Researcher: The target is an NAD-dependent epimerase/dehydratase family protein from Streptomyces.

Target sequence: MLAGAPLVDVDETAPLRPDSAAAYSATKAVAEKIVLDANAPGFATVSIRPRFVWGPGSFLVEGLAADAKAGQFAWIDGGRHTTDVTFVENAVEGLVLGWQRGRPGQAYFVTDRHRVTLRDFLETQFEIYGVDAAIPDMDAETTAGEVPVPARWFLGQECTLRTDKAALELGYEPVVEYAAGLDAVRNSVAADRT

Starting nanobody, numbered sequentially: QVQLVESGGGLVQAGGSLRLSCAASGSSLGRLRVGWYRQAPGKQRDFLAVISILGFTKYADSVKGRFTISRDNAKNTAYLQMNSLKVEDTAVYYCAAESRSSLEPDYWGQGTQVTVSS

In silico complex, binder last:
């Protein structure tokens, strides 16, 4: 995963940051490097790079909802930054196509091709998970020492990705529309209620 | 399943410091809320500190300003730095993790003893 600076409409040539202080992004970058470094004659490897995977049972989204319920979540600069997200079934489609058609040693970005502000995306998810607490807004410039680095990266920076390479080389197209993905999450949460 | 193992406990004089570690295996701490708790003999387990997925922290009033929770997700480890220790801090210290939206820990370590002598 990519970290450190705003990522606006980037392609797969953008550098990975395995030693980033944003540990979530650093963990993903190390995992990808291991997979691609294993590429060798007789053992082909391909990396599929989804952004912010979501869907029924997402541990990350549910964990962020728990943070919000606990009063340990804040918007950074209003959460107005645009992001790409990837519904889990679209990520799976990308994985299948990468396995079938991917060029050895290559990486491919996969998204829903439905860009949202981070706030719009997360507020919808929080509503589904029953978060009703008011969420404060922090100014990244005036509160920099009080905002953890992972929060500044994840909540305070644009992250939008090009998927032209996956479209051209893999024939990738999203298979689940954003609204249908939201319905799947709603249904999953309703089914889990006891 | 996540297994949590605490270390770094021991005997320390009042006013001293200790750093506790909580090493995780079986799953990544990066997707979990992580907390520290303690239990003195004959008492209920008390909340001390929690660190959110994105690094926001919250502390019990009794330890605020003296204890610092942190995590290093690359090492799959959480920490509790304890400064200005008091005899009242003597307890078994537990690391805990939450994997769901319940706000209650799902996983507990076995604990490490901290003894503060006057």
């Amino acid at each position: 995963m990519l970290a450190g600076a705003p990522l606006v409409d980037v392609d797969e040539t953008a550098p990975l940051r395995p030693d980033s202080a944003a540990a979530y992004s650093a963990t993903k970058a190390v995992a990808e490097k291991i997979v691609l470094d294993a590429n060798a004659p007789g053992f082909a490897t391909v990396s599929i790079r989804p952004r912010f995977v979501w869907g029924p049972g997402s541990f990350l989204v549910e964990g962020l909802a728990a943070d919000a319920k606990a009063g340990q979540f804040a918007w950074i600069d209003g959460g107005r930054h645009t992001t790409d997200v990837t519904f889990v079934e679209n990520a799976v489609e990308g994985l299948v196509l990468g396995w079938q058609r991917g060029r050895p040693g290559q990486a491919y970005f996969v998204t829903d091709r439905h860009r949202v502000t981070l706030r719009d995306f997360l507020e919808t998810q929080f509503e589904i998970y029953g978060v009703d607490a008011a969420i404060p807004d922090m100014d990244a410039e005036t509160t920099a020492g009080e905002v953890p680095v992972p929060a500044r990266w994840f909540l305070g920076q644009e992250c939008t990705l090009r998927t032209d390479k996956a479209a051209l080389e893999l024939g990738y197209e999203p298979v689940v529309e954003y609204a249908a993905g939201l319905d799947a999450v709603r249904n999953s949460v309703a089914a889990d209620r006891t | 399943q996540v297994q949590l193992v605490e270390s770094g406990g021991g005997l320390v004089q009042a006013g001293g410091s200790l750093r506790l570690s909580c090493a995780a295996s079986g799953s990544s701490l990066g997707r979990l809320r992580v907390g520290w708790y303690r239990q003195a003999p004959g008492k209920q387990r008390d909340f001390l500190a929690v660190i959110s997925i994105l690094g926001f922290t919250k502390y019990a009033d009794s330890v605020k300003g003296r204890f610092t929770i942190s995590r290093d997700n690359a090492k799959n480890t959480a920490y509790l730095q304890m400064n200005s220790l008091k005899v009242e801090d003597t307890a078994v210290y537990y690391c805990a993790a939450e994997s769901r939206s319940s706000l209650e820990p799902d996983y507990w370590g076995q604990g490490t003893q901290v003894t503060v002598s006057s």

Modeller: Every structure and outcome here is computed rather than measured.

Researcher: The first round changes the binder's R to V at position 31, S to K at 52, F to M at 56 and S to Q at 101. On the target, R31 touches F59, S52 meets D67 and Q72, F56 lies against Q72, M138, P148 and A151, and S101 grazes E62, A66 and K69. Is this favourable?

Modeller: No, it is predicted to be very unfavourable. No reliable complex emerges, and no single edit can be blamed.

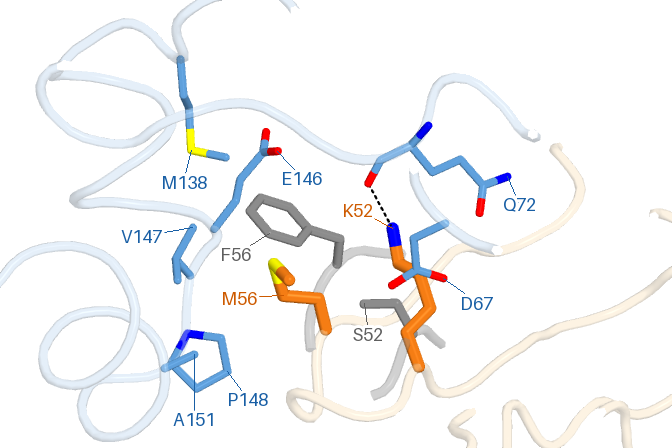
Binder edits F56M and S52K near target D67, Q72 and P148, with old side chains gray, new ones orange and target residues blue. Each close-up shows one of several predicted models, with close polar atoms joined by dashes; the text counts only contacts that most of the models share.

Researcher: Tighter or looser after only S to A at position 101, that lightly touching CDR3 serine?

Modeller: Neither, by prediction. Alanine rests on target K69 and makes backbone hydrogen bonds with E62 and K69, so the hydroxyl seems dispensable. The starting design remains the reference.

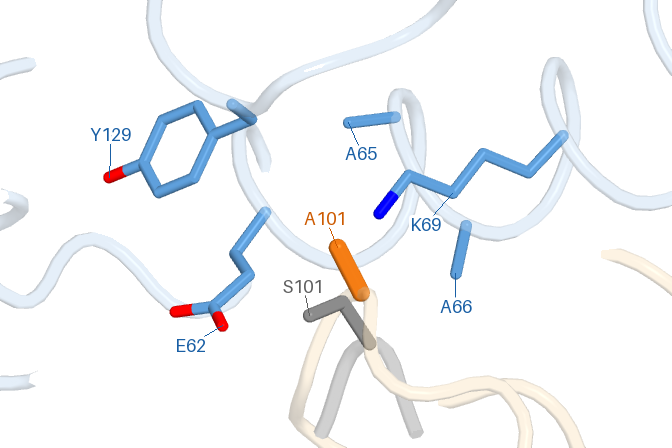
S101A beside target E62, A66 and K69.

Researcher: Predict the outcome of R to T at position 33, F to Y at 56, K to Y at 58 and R to M at 100. Binder R33 packs against target A66 and D67, salt-bridges D67 and hydrogen-bonds Q72. F56 reaches from Q72 to A151, while K58 skims A70 and Q72, and R100 skims E62 and A66.

Modeller: Complex formation is predicted to be strongly disfavoured, with no credible pose. Losing the salt bridge may contribute, but the edits are not separated.

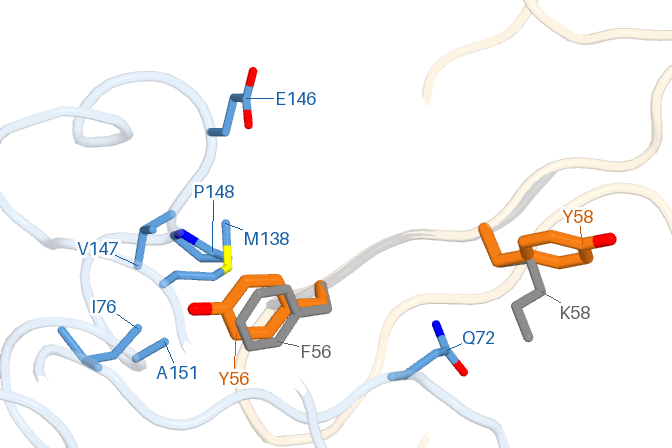
F56Y and K58Y laid onto the earlier pose, near target Q72, M138 and P148.

Researcher: Next come S to R at position 52, L to V at 54, F to M at 56 and L to I at 103. Binder S52 and F56 both touch target Q72, L54 nestles among L64, A151, F154 and L155, and L103 contacts A66. Does this variant bind less well?

Modeller: Yes, far less well in the prediction, which finds no dependable placement. Crowding at 52 or lost hydrophobic contact could be responsible.

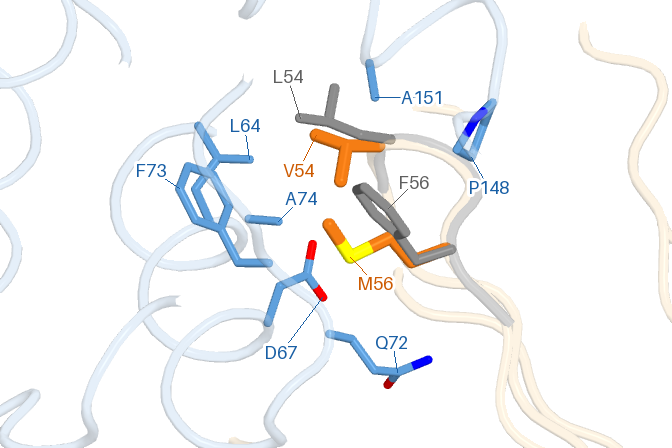
L54V and F56M laid onto the earlier pose, near target L64, Q72 and A151.

Researcher: Does T to A at position 57 improve binding? That CDR2 threonine only brushes target Q72.

Modeller: Yes, predicted binding improves, and this becomes the reference. Alanine hardly touches Q72 either, but binder V50 gains a backbone hydrogen bond with it. The smaller side chain may let CDR2 settle better.

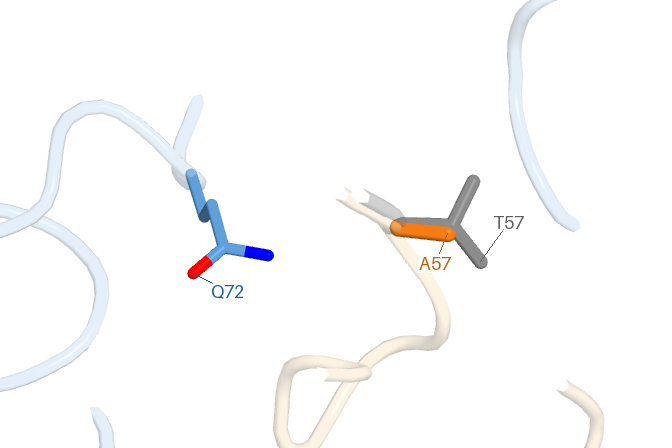
T57A beside target Q72.

Researcher: Is R to K at position 33 favourable? This CDR1 arginine engages target A66, D67 and Q72.

Modeller: No, it is predicted to be highly unfavourable. Lysine keeps the D67 salt bridge but loses the Q72 hydrogen bond and the packing, and binder I53, S101 and L103 also lose contacts. Charge alone seems insufficient: arginine's broad guanidinium group can reach several partners at once.

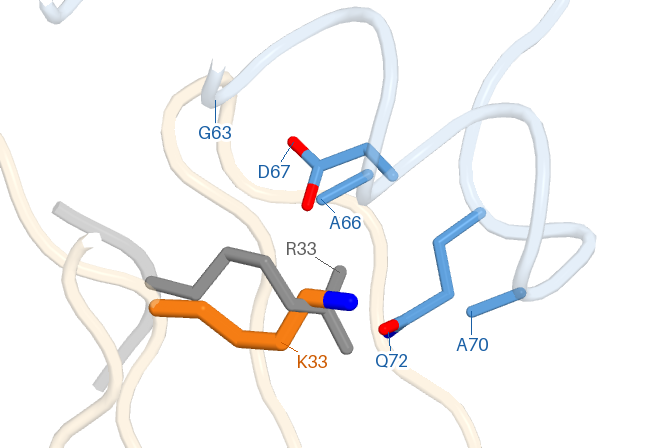
R33K near target A66, D67 and Q72.

Researcher: Tighter or looser after I to F at position 53? The isoleucine sits against target G63 and L64, with a backbone hydrogen bond to D67.

Modeller: Looser, as modelled. Phenylalanine contacts target Y24 and L60 instead, and the D67 bond disappears. The ring is probably too bulky to lie close against the helix at G63.

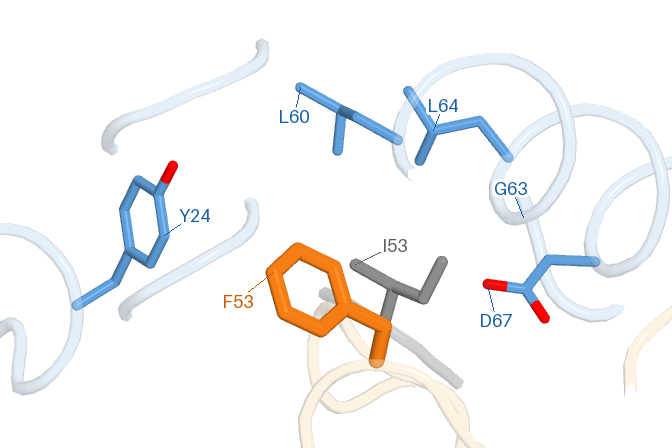
I53F among target Y24, L60, G63 and D67.

Researcher: Predict the outcome of F to W at position 56. The phenylalanine covers target Q72, M138, P148 and A151, and its backbone hydrogen-bonds Q72.

Modeller: Complex formation is predicted to be favoured, giving a new reference. Tryptophan gives up target M138, keeps the rest and adds F73, A74 and L155. Its larger ring likely fills this mostly hydrophobic hollow better.

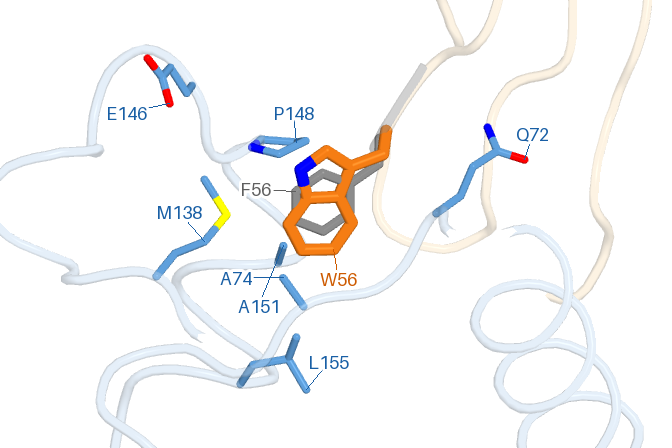
F56W among target Q72, A74, P148, A151 and L155.

Researcher: Does L to I at position 54 bind less well than the reference? The leucine touches target L64, A151, F154 and L155.

Modeller: Yes, it is expected to bind less well. Isoleucine loses target F154, and binder W56 slips off P148. Branching nearer the backbone apparently fits this pocket less well, despite similar hydrophobicity.

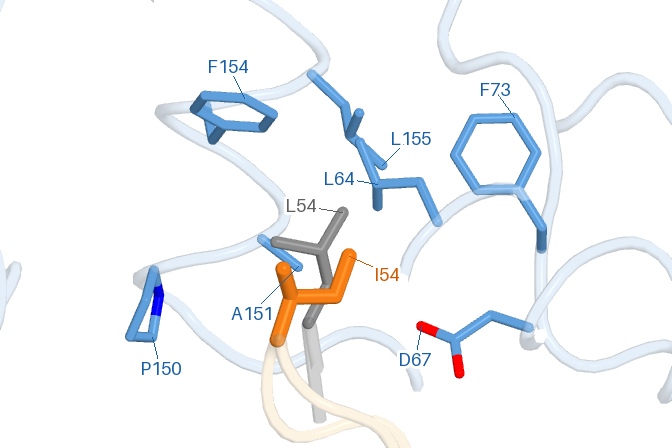
L54I among target L64, A151, F154 and L155.

Researcher: Does S to A at position 101 improve this reference? Here the serine packs against target E62 and A66, hydrogen-bonding E62 through both side chain and backbone.

Modeller: No, predicted binding is on a par, so serine stays. Alanine keeps the packing and the backbone bond and adds one to target K69, perhaps offsetting the lost hydroxyl.

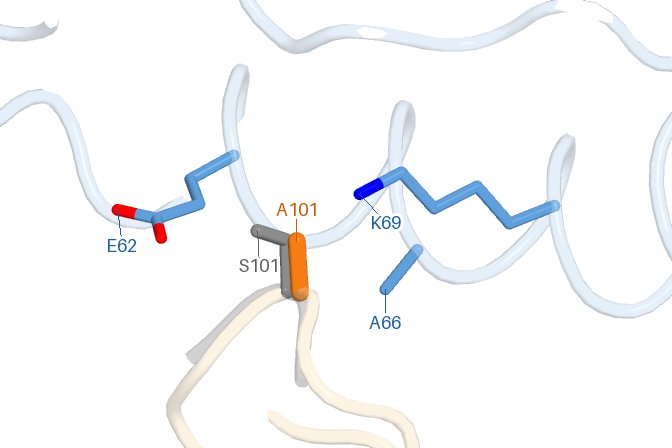
S101A beside target E62, A66 and K69.

Researcher: Consider R to L at position 31, R to H at 33, G to P at 55 and S to L at 101. On the target, R31 touches F59, R33 holds D67 and Q72, G55 grazes P148 and S101 bonds with E62. Is that favourable?

Modeller: No, the prediction is very unfavourable, with no trustworthy complex. Losing R33 is one suspect, and proline could also distort CDR2.

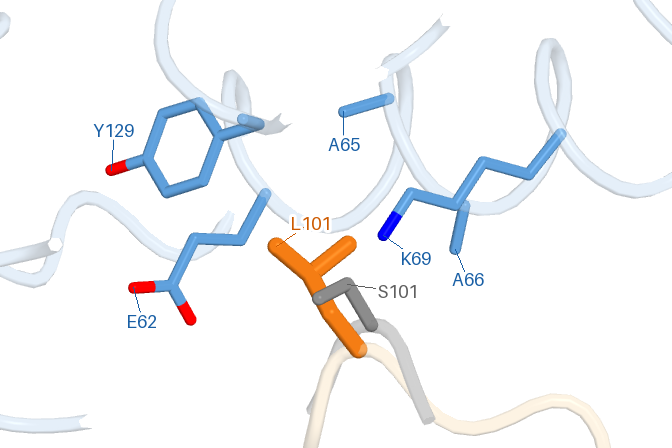
S101L near target E62, A66 and K69.

Researcher: Tighter or looser with R to K at position 33, V to A at 50, I to F at 53 and L to I at 54? Binder R33 and I53 bond with target D67, V50 bonds with Q72, and L54 occupies the pocket by F154.

Modeller: Much looser, by prediction, and no convincing pose forms. The edits at 33, 53 and 54 each scored poorly alone, so the effect at 50 is unclear.

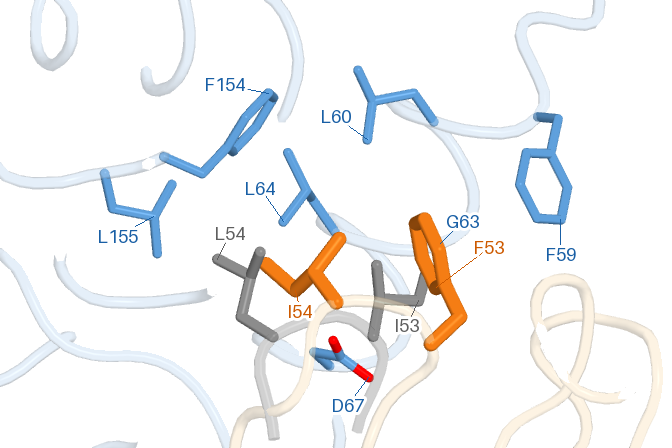
L54I and I53F near target L60, L64, D67 and F154.

Researcher: Predict the outcome of R to K at position 100, where arginine just brushes target E62 and A66.

Modeller: It is predicted to leave complex formation unaffected, so the reference stands. Lysine's contact is equally faint, suggesting that the swap matters little at this peripheral site.

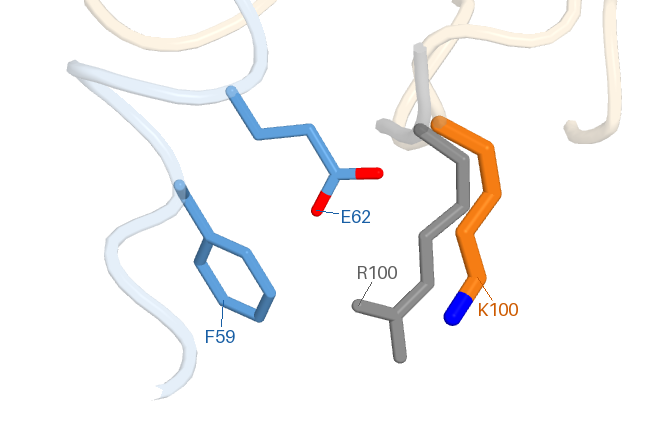
R100K near target F59 and E62.

Researcher: Does R to V at position 33, the partner of target D67 and Q72, bind less well?

Modeller: Yes, predicted binding is far weaker, with no reliable pose. Short, nonpolar valine can supply neither the salt bridge nor the hydrogen bond, which probably explains it.

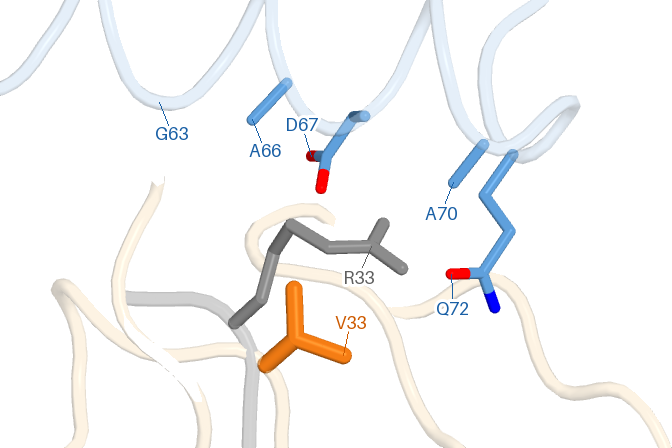
R33V near target A66, D67 and Q72.

Researcher: Now take I to L at position 53, G to D at 55, R to G at 100 and S to A at 101. On the target, I53 meets G63, L64 and D67, G55 skims P148, and R100 and S101 lie by E62 and A66. Does binding improve?

Modeller: Yes, it improves in the prediction, and all these edits enter the reference. Binder L53 packs against target L60 and G63 while keeping the backbone bond to D67, and D55 rests on P148 and P150. G100 and A101 make only faint contact. A snugger CDR2 is a plausible reason, but no single edit can take the credit.

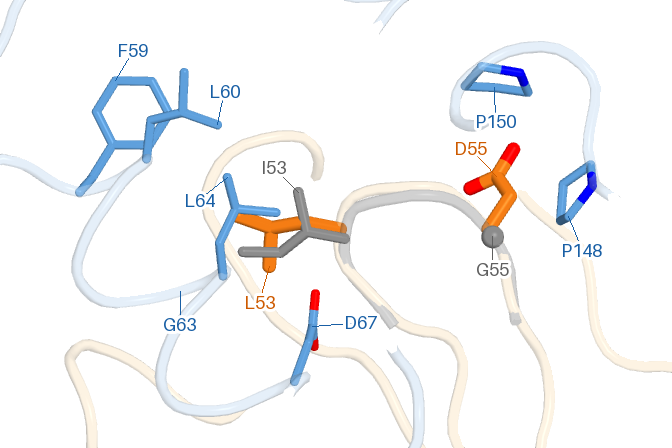
I53L and G55D near target L60, G63, D67, P148 and P150.

Researcher: Is V to L at position 50 favourable? The valine has a backbone hydrogen bond with target Q72.

Modeller: It is predicted to be neutral, so valine stays. Binder L103 loses contact with target A70, but the Q72 bond persists, presumably because it needs no particular side chain at 50.

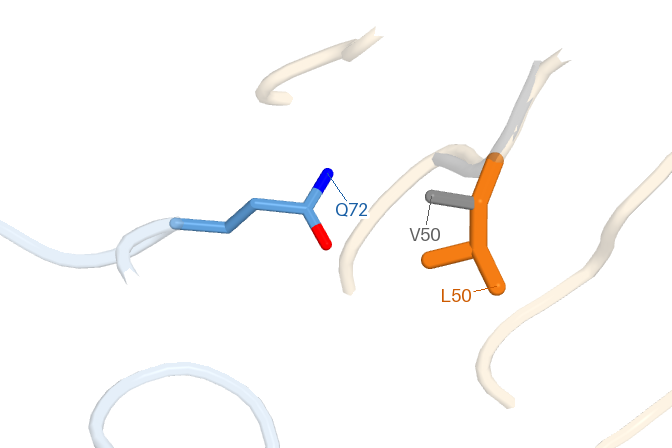
V50L beside target Q72.

Researcher: Which design is best overall?

Modeller: The one from round 15, predicted to bind far better than the start. It carries L53, D55, W56, A57, G100 and A101.

Final sequence: QVQLVESGGGLVQAGGSLRLSCAASGSSLGRLRVGWYRQAPGKQRDFLAVISLLDWAKYADSVKGRFTISRDNAKNTAYLQMNSLKVEDTAVYYCAAESGASLEPDYWGQGTQVTVSS

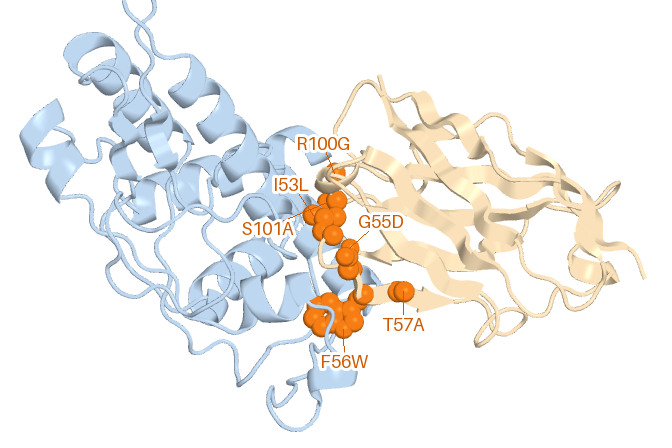
The final complex, with the target pale blue, the binder pale orange and side chains differing from the start as orange spheres.

Researcher: What does this target want from a binder?

Modeller: The predictions favour an interface carried by binder R33 and CDR2. Arginine at 33 links target D67 and Q72. Leucine at 54 and tryptophan at 56 fill the hydrophobic surface around target A151 and L155. Position 53 suits an aliphatic side chain that preserves the backbone bond to D67, and alanine is preferred to threonine at 57. Positions 50, 100 and 101 tolerate conservative swaps.

The predictions argue against replacing R33, even with lysine, and against phenylalanine at 53 or isoleucine at 54. Large side chains at 52 appear only in poorly performing combinations, so keeping serine there is the cautious choice.